The target is an HTH dtxR-type domain-containing protein from the Terrabacteria group.

Target sequence: MQIHESAEDYLEKILMLREENGHVRSVEIANAMGYSKPSISIAMKHLRENGLVRMDTENFIYLTEEGEAIASRIYDRHQTLTQLFVKLGVPSDIAERDACKVEHDLSPESFAALKECSRRL

Starting nanobody, numbered sequentially along the chain: QVQLVESGGGLVQAGGSLRLSCAASGSTFGIGLMGWYRQAPGKQREVVATSGRYTPDKYADSVKGRFTISRDNDKNTVDLQMNNLKPEDTADYYCRARQDYYGEPSKDYWGQGTQVTVSS

All structures and binding effects here are model predictions, and experiments might show something different.

We begin with K58R/Y102H. The nanobody's K58, in CDR2, only grazes target E20, while Y102, in CDR3, lies against target T64, E65 and E68. Predicted binding is greatly reduced, and no reliable pose emerges. Histidine may cover that patch less well, but either replacement could be responsible. The starting design remains our template, the best so far, on which each step is built.

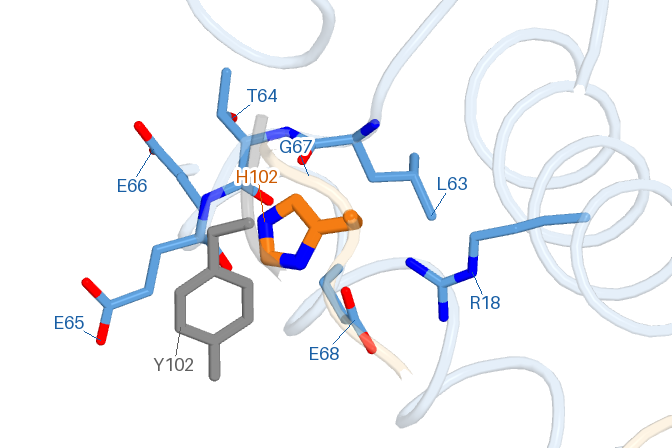
Y102H laid onto the template's pose near target T64, E65 and E68, with the old side chain gray, the new one orange and target residues blue. In every panel, a dashed line is a polar contact in that particular model; the description keeps to bonds found in a majority of the models.

Next comes S106R, at a CDR3 serine that brushes target R18 and G22. Predicted affinity falls steeply, and the model cannot place the nanobody with confidence. A long, positive side chain may be hard to fit beside the target's own arginine. We keep the serine.

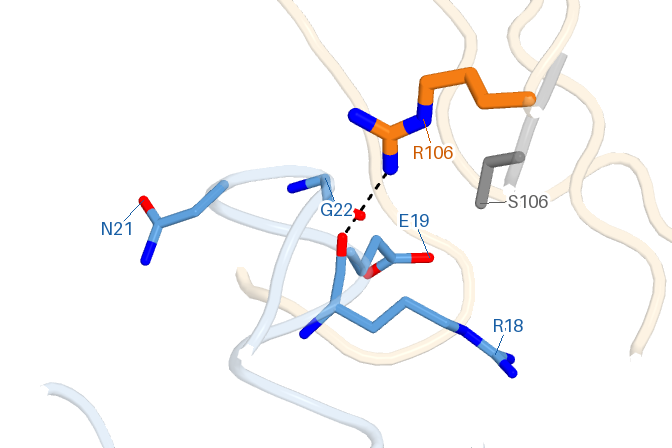
S106R beside target R18, E19, N21 and G22.

Y101F removes the hydroxyl from a CDR3 tyrosine that has no lasting contact with the target. Predicted binding is improved. The phenylalanine makes faint contact with target R18 and L63. Perhaps a less polar ring settles there more easily, though such light contacts explain little. F101 joins the template.

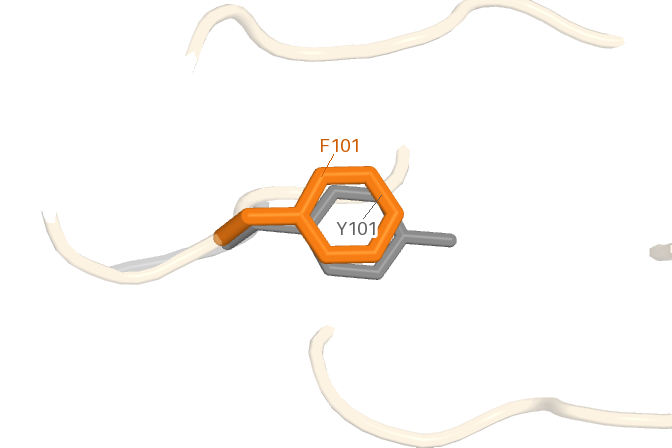
Y101F, with no target residue close enough to be drawn.

Now consider L33R/G52I. The nanobody's L33, in CDR1, rests on target E19, and G52, in CDR2, just reaches the same glutamate. Predicted affinity is much lower, with no dependable pose. Arginine might seem a natural partner for glutamate, but the two replacements together may crowd this spot. Neither is kept.

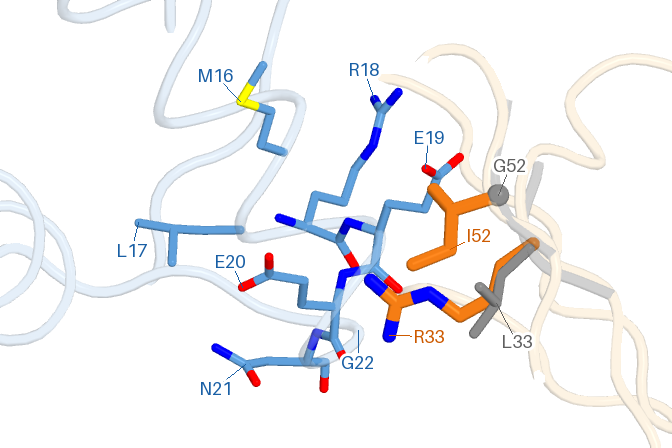
L33R/G52I laid onto the template's pose around target E19 and its neighbors.

Y54G removes a CDR2 side chain that lies across target L15, E19, S72 and Y75, at a position whose backbone also hydrogen-bonds to E19. This is expected to hurt badly, and no convincing complex forms in the model. Glycine leaves nothing to cover that partly hydrophobic surface and may loosen the loop as well. The tyrosine stays.

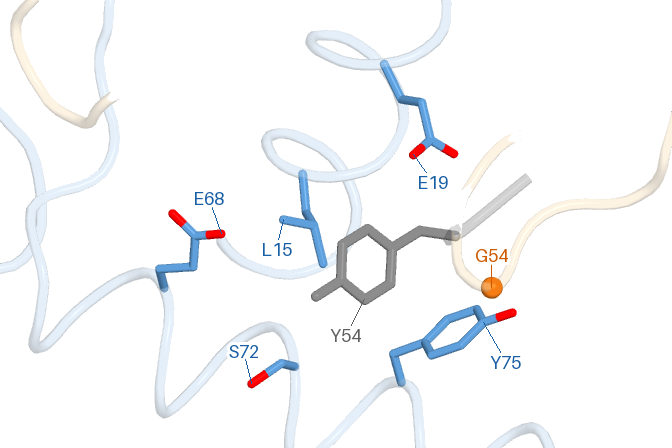
Y54G laid onto the template's pose near target L15, E19, S72 and Y75.

Y54R puts a long, charged side chain in place of the same tyrosine. Predicted affinity decreases. The arginine still lies on target L15 and Y75, keeps the backbone bond to E19 and adds hydrogen bonds to S72 and Y75. However, it no longer packs on E19, and its charge sits near target R18. The nanobody's L33 and T55 also lose their packing on target E19 and E20, respectively. The extra bonds apparently cannot make up for the ring's fit, so the template stands.

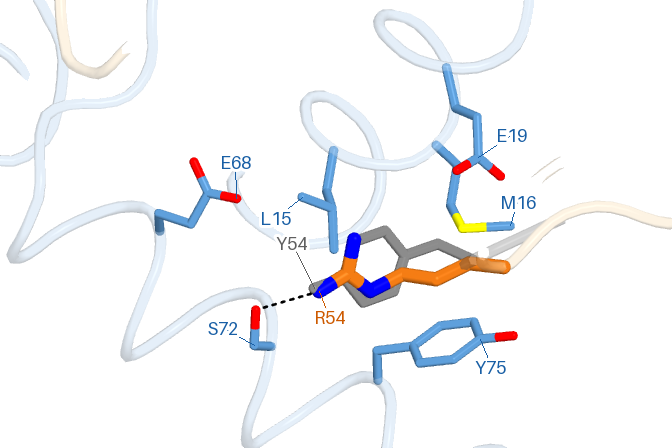
Y54R among target L15, E19, S72 and Y75.

Back in CDR3, P105F replaces a proline that leans on target Y62. Predicted binding is sharply reduced, and the pose becomes uncertain. Two aromatic rings can stack well, but proline also restrains the backbone, and its compact shape may be what fits here. We retain it.

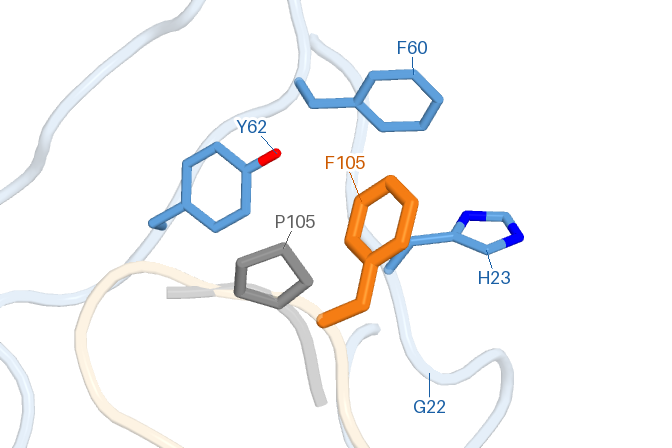
P105F near target G22, H23, F60 and Y62.

G32A/F101Y adds a methyl group to a CDR1 glycine that skims target E19, and restores the hydroxyl to the ring lightly touching target R18 and L63. Predicted affinity falls a long way, without a trustworthy pose. We have seen that phenylalanine is preferred at 101, but the starting design docked with tyrosine there, so the alanine probably contributes too. The pair is dropped.

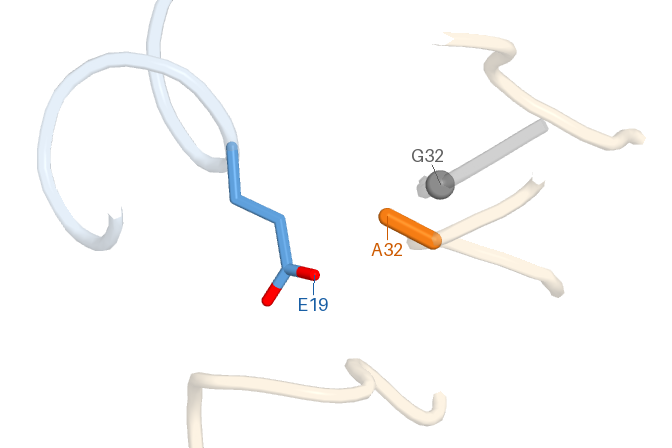
G32A beside target E19.

With L33M/G52A we return to the leucine resting on target E19 and the glycine at its edge. Predicted affinity is lower. The alanine now packs on E19, while the methionine hardly reaches it. The nanobody's R98 gains a hydrogen bond to the backbone of target R18, and its T55 loses packing on target E20. Even modest changes seem to disturb the fit, though we cannot separate the two. The template is unchanged.

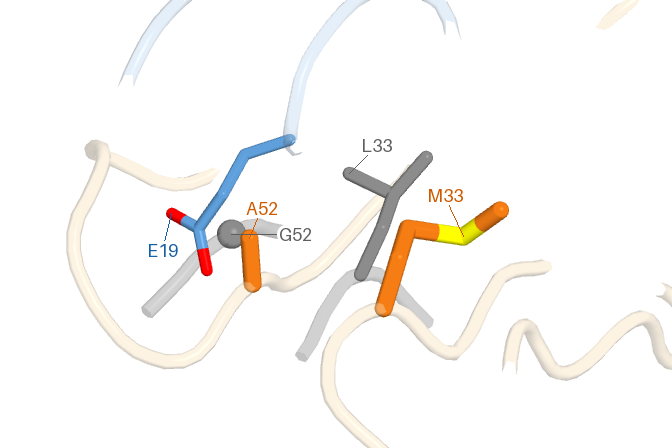
L33M/G52A beside target E19.

L33H/S106H places histidines at the leucine on target E19 and at the serine near target R18 and G22. Together they are expected to hurt considerably. The nanobody's H106 packs on target G22 and H23 and hydrogen-bonds to the G22 backbone, but H33 has only a glancing contact with E19. Lost leucine packing or added bulk at 106 could outweigh the new contacts. We keep neither.

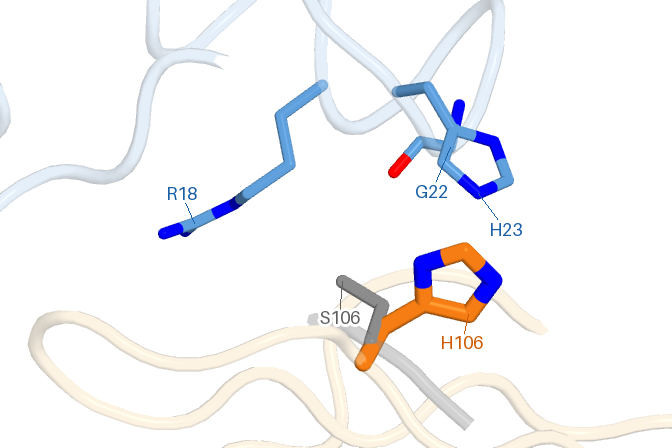
S106H near target R18, G22 and H23.

G103E gives a side chain to a CDR3 glycine whose backbone hydrogen-bonds to target R54 and to the backbone of target L63. Predicted affinity rises. Both bonds survive, and the glutamate adds packing on target T64. That contact, perhaps with a less flexible loop, may explain the gain, since no salt bridge to R54 appears. E103 is carried forward.

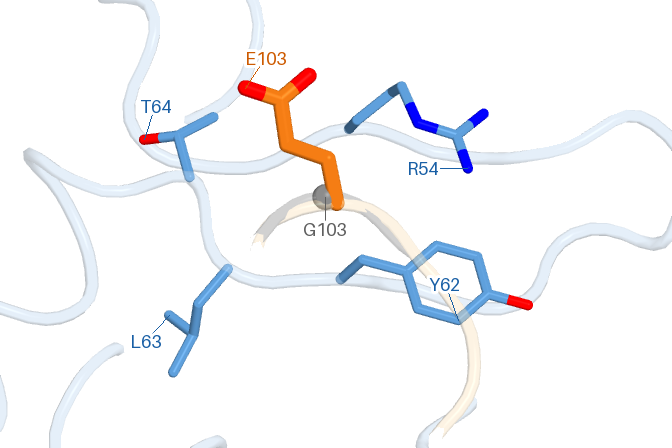
G103E among target R54, Y62, L63 and T64.

G52V/E103Q enlarges the glycine bordering target E19 and neutralizes the new glutamate, which contacts target R54, L63 and T64. Predicted binding is greatly reduced, and the model finds no secure placement. Every variant so far with a side chain at 52 has lost ground, which suggests tight space, but the missing charge could matter too. The template holds.

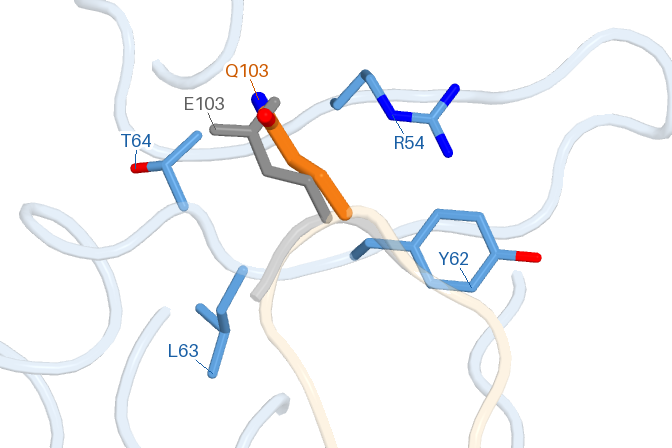
E103Q laid onto the template's pose near target R54, Y62, L63 and T64.

R98S shortens a CDR3 arginine that hydrogen-bonds to the backbone of target E19 and lies against target G22. Predicted affinity decreases markedly, leaving no reliable pose. Serine is probably too short to reach the backbone oxygen exposed at this helix end, a site well suited to a positive group. The arginine remains.

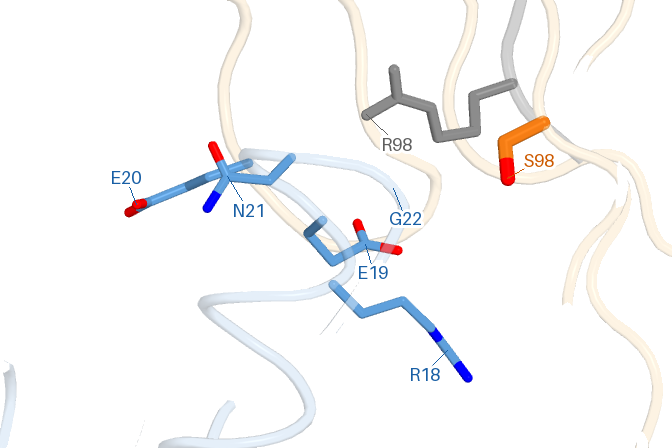
R98S beside the target stretch from R18 to G22.

Y54R now comes up on the template carrying E103, where the tyrosine covers target L15, E19 and Y75. Predicted affinity is far lower. The arginine keeps L15, Y75 and the backbone bond to E19, but again gives up packing on E19 and approaches target R18. The nanobody's R53 also loses its backbone bond to target Y75. Poorer fit and charge repulsion are plausible causes, and the replacement is discarded.

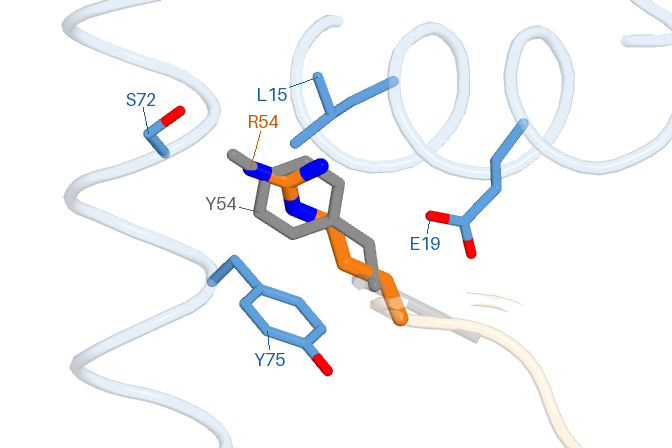
Y54R on the E103 template, near target L15, E19, S72 and Y75.

Y54L offers an uncharged, aliphatic alternative to that tyrosine. Predicted binding is reduced. Leucine packs on target L15 and Y75, and its backbone bonds to both E19 and Y75, while the nanobody's R53 loses its own bond to Y75. Like arginine, it fails to pack on E19. Hydrophobicity alone seems insufficient, and the broad ring stays.

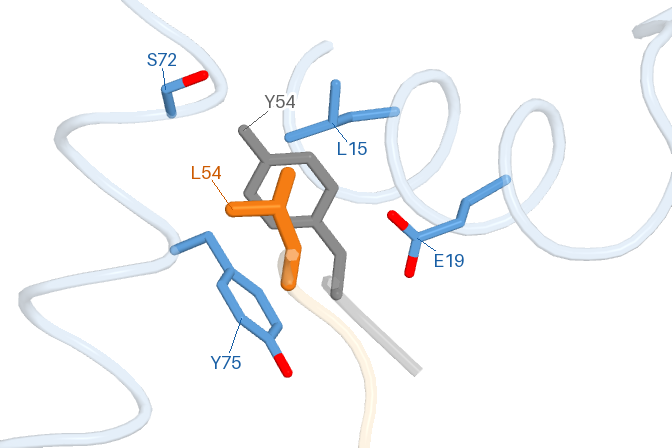
Y54L near target L15, E19, S72 and Y75.

Y102R brings a positive charge to the position where tyrosine spans target T64, E65 and E68. Predicted affinity falls substantially. The arginine forms a salt bridge with E68 and still packs on E65, but leaves T64. Next door, the nanobody's E103 loses its backbone bond to target L63 and its packing on T64, and T55 stops packing on target E19. One salt bridge evidently does not repay a disturbed loop. We keep Y102.

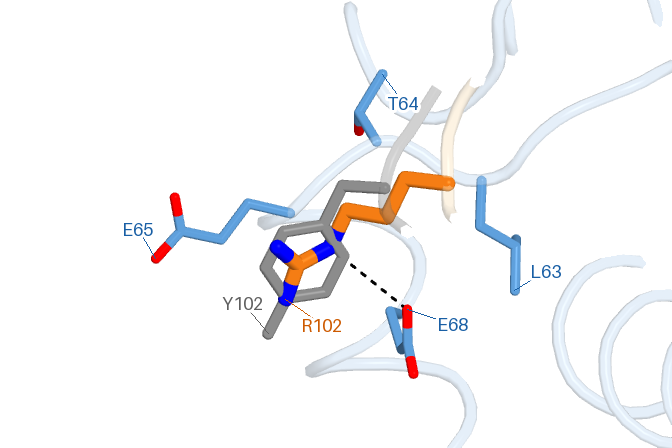
Y102R near target L63, T64, E65 and E68.

Y102W/E103S enlarges that same ring on target T64, E65 and E68, and shortens the glutamate contacting target R54, L63 and T64. Predicted affinity is much lower, and no pose is well supported. Tryptophan may be too bulky, or serine too small to reach T64, and this step cannot tell us which. Both are set aside.

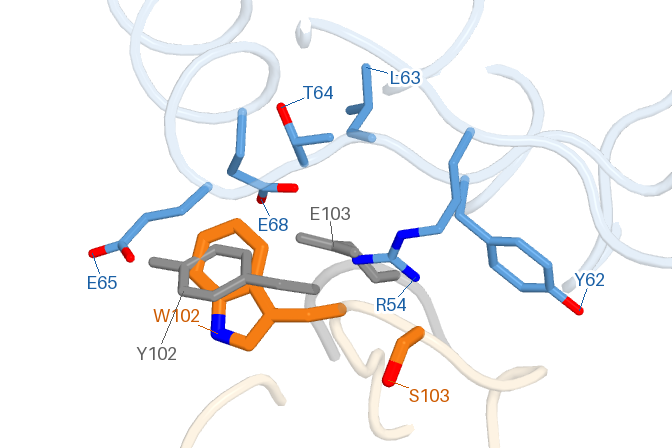
Y102W/E103S near target R54, L63, T64, E65 and E68.

F29S/G30R changes two CDR1 residues, neither in regular contact with the target. Predicted affinity increases. The serine still makes no steady contact, while the arginine forms a salt bridge with target E68, despite lying near the like-charged target R18. E68 thus gains a partner while the nanobody's Y102 stays in place. That is a plausible reason, although removing the phenylalanine may contribute as well. Both replacements enter the template.

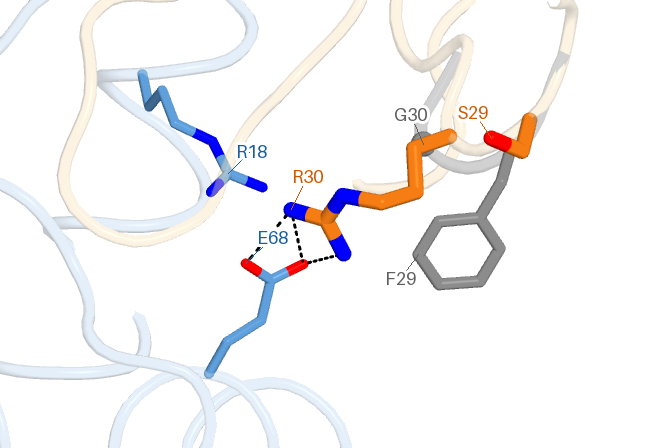
F29S/G30R with target R18 and E68.

This gives the best design overall, carrying F29S/G30R/Y101F/G103E, with a confidently modelled interface and predicted affinity far higher than at the start.

Final nanobody: QVQLVESGGGLVQAGGSLRLSCAASGSTSRIGLMGWYRQAPGKQREVVATSGRYTPDKYADSVKGRFTISRDNDKNTVDLQMNNLKPEDTADYYCRARQDFYEEPSKDYWGQGTQVTVSS

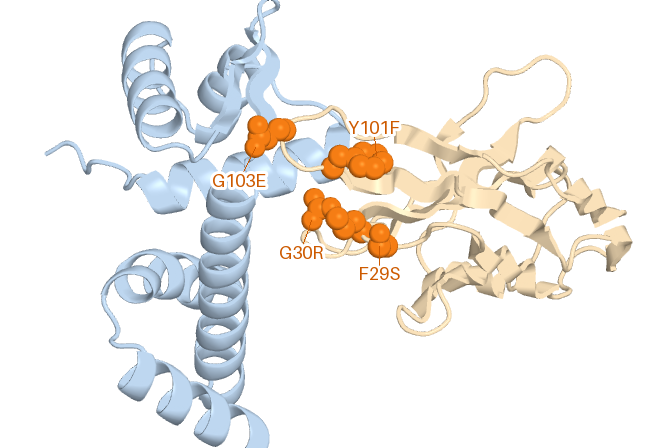
The whole final complex, with the target pale blue, the nanobody pale orange and side chains that differ from the start as orange spheres.

So what does this target want? The predictions favor a close fit around its E19, which receives hydrogen bonds from the nanobody's R53, Y54, T55 and R98 and packing from L33. Position 54 does best with tyrosine's broad ring over target L15, E19 and Y75, and position 98 with a long hydrogen-bond donor. Glycines at 32 and 52 and leucine at 33 look safest, although they were only changed in pairs.

Along CDR3, the predictions favor phenylalanine at 101, tyrosine at 102, proline at 105 against target Y62, and a small serine at 106 beside target G22. Glutamate suits 103, where it packs on target T64 and preserves the backbone bonds to target R54 and L63. Salt bridges complete the modelled interface, joining the nanobody's R30, K58 and D100 to target E68, E20 and R18, respectively.

The things to avoid are extra bulk around target E19 or at binder positions 105 and 106, and trading either interface tyrosine for arginine. In these predictions, new contacts tend to pay off when the existing packing and backbone bonds are left in place.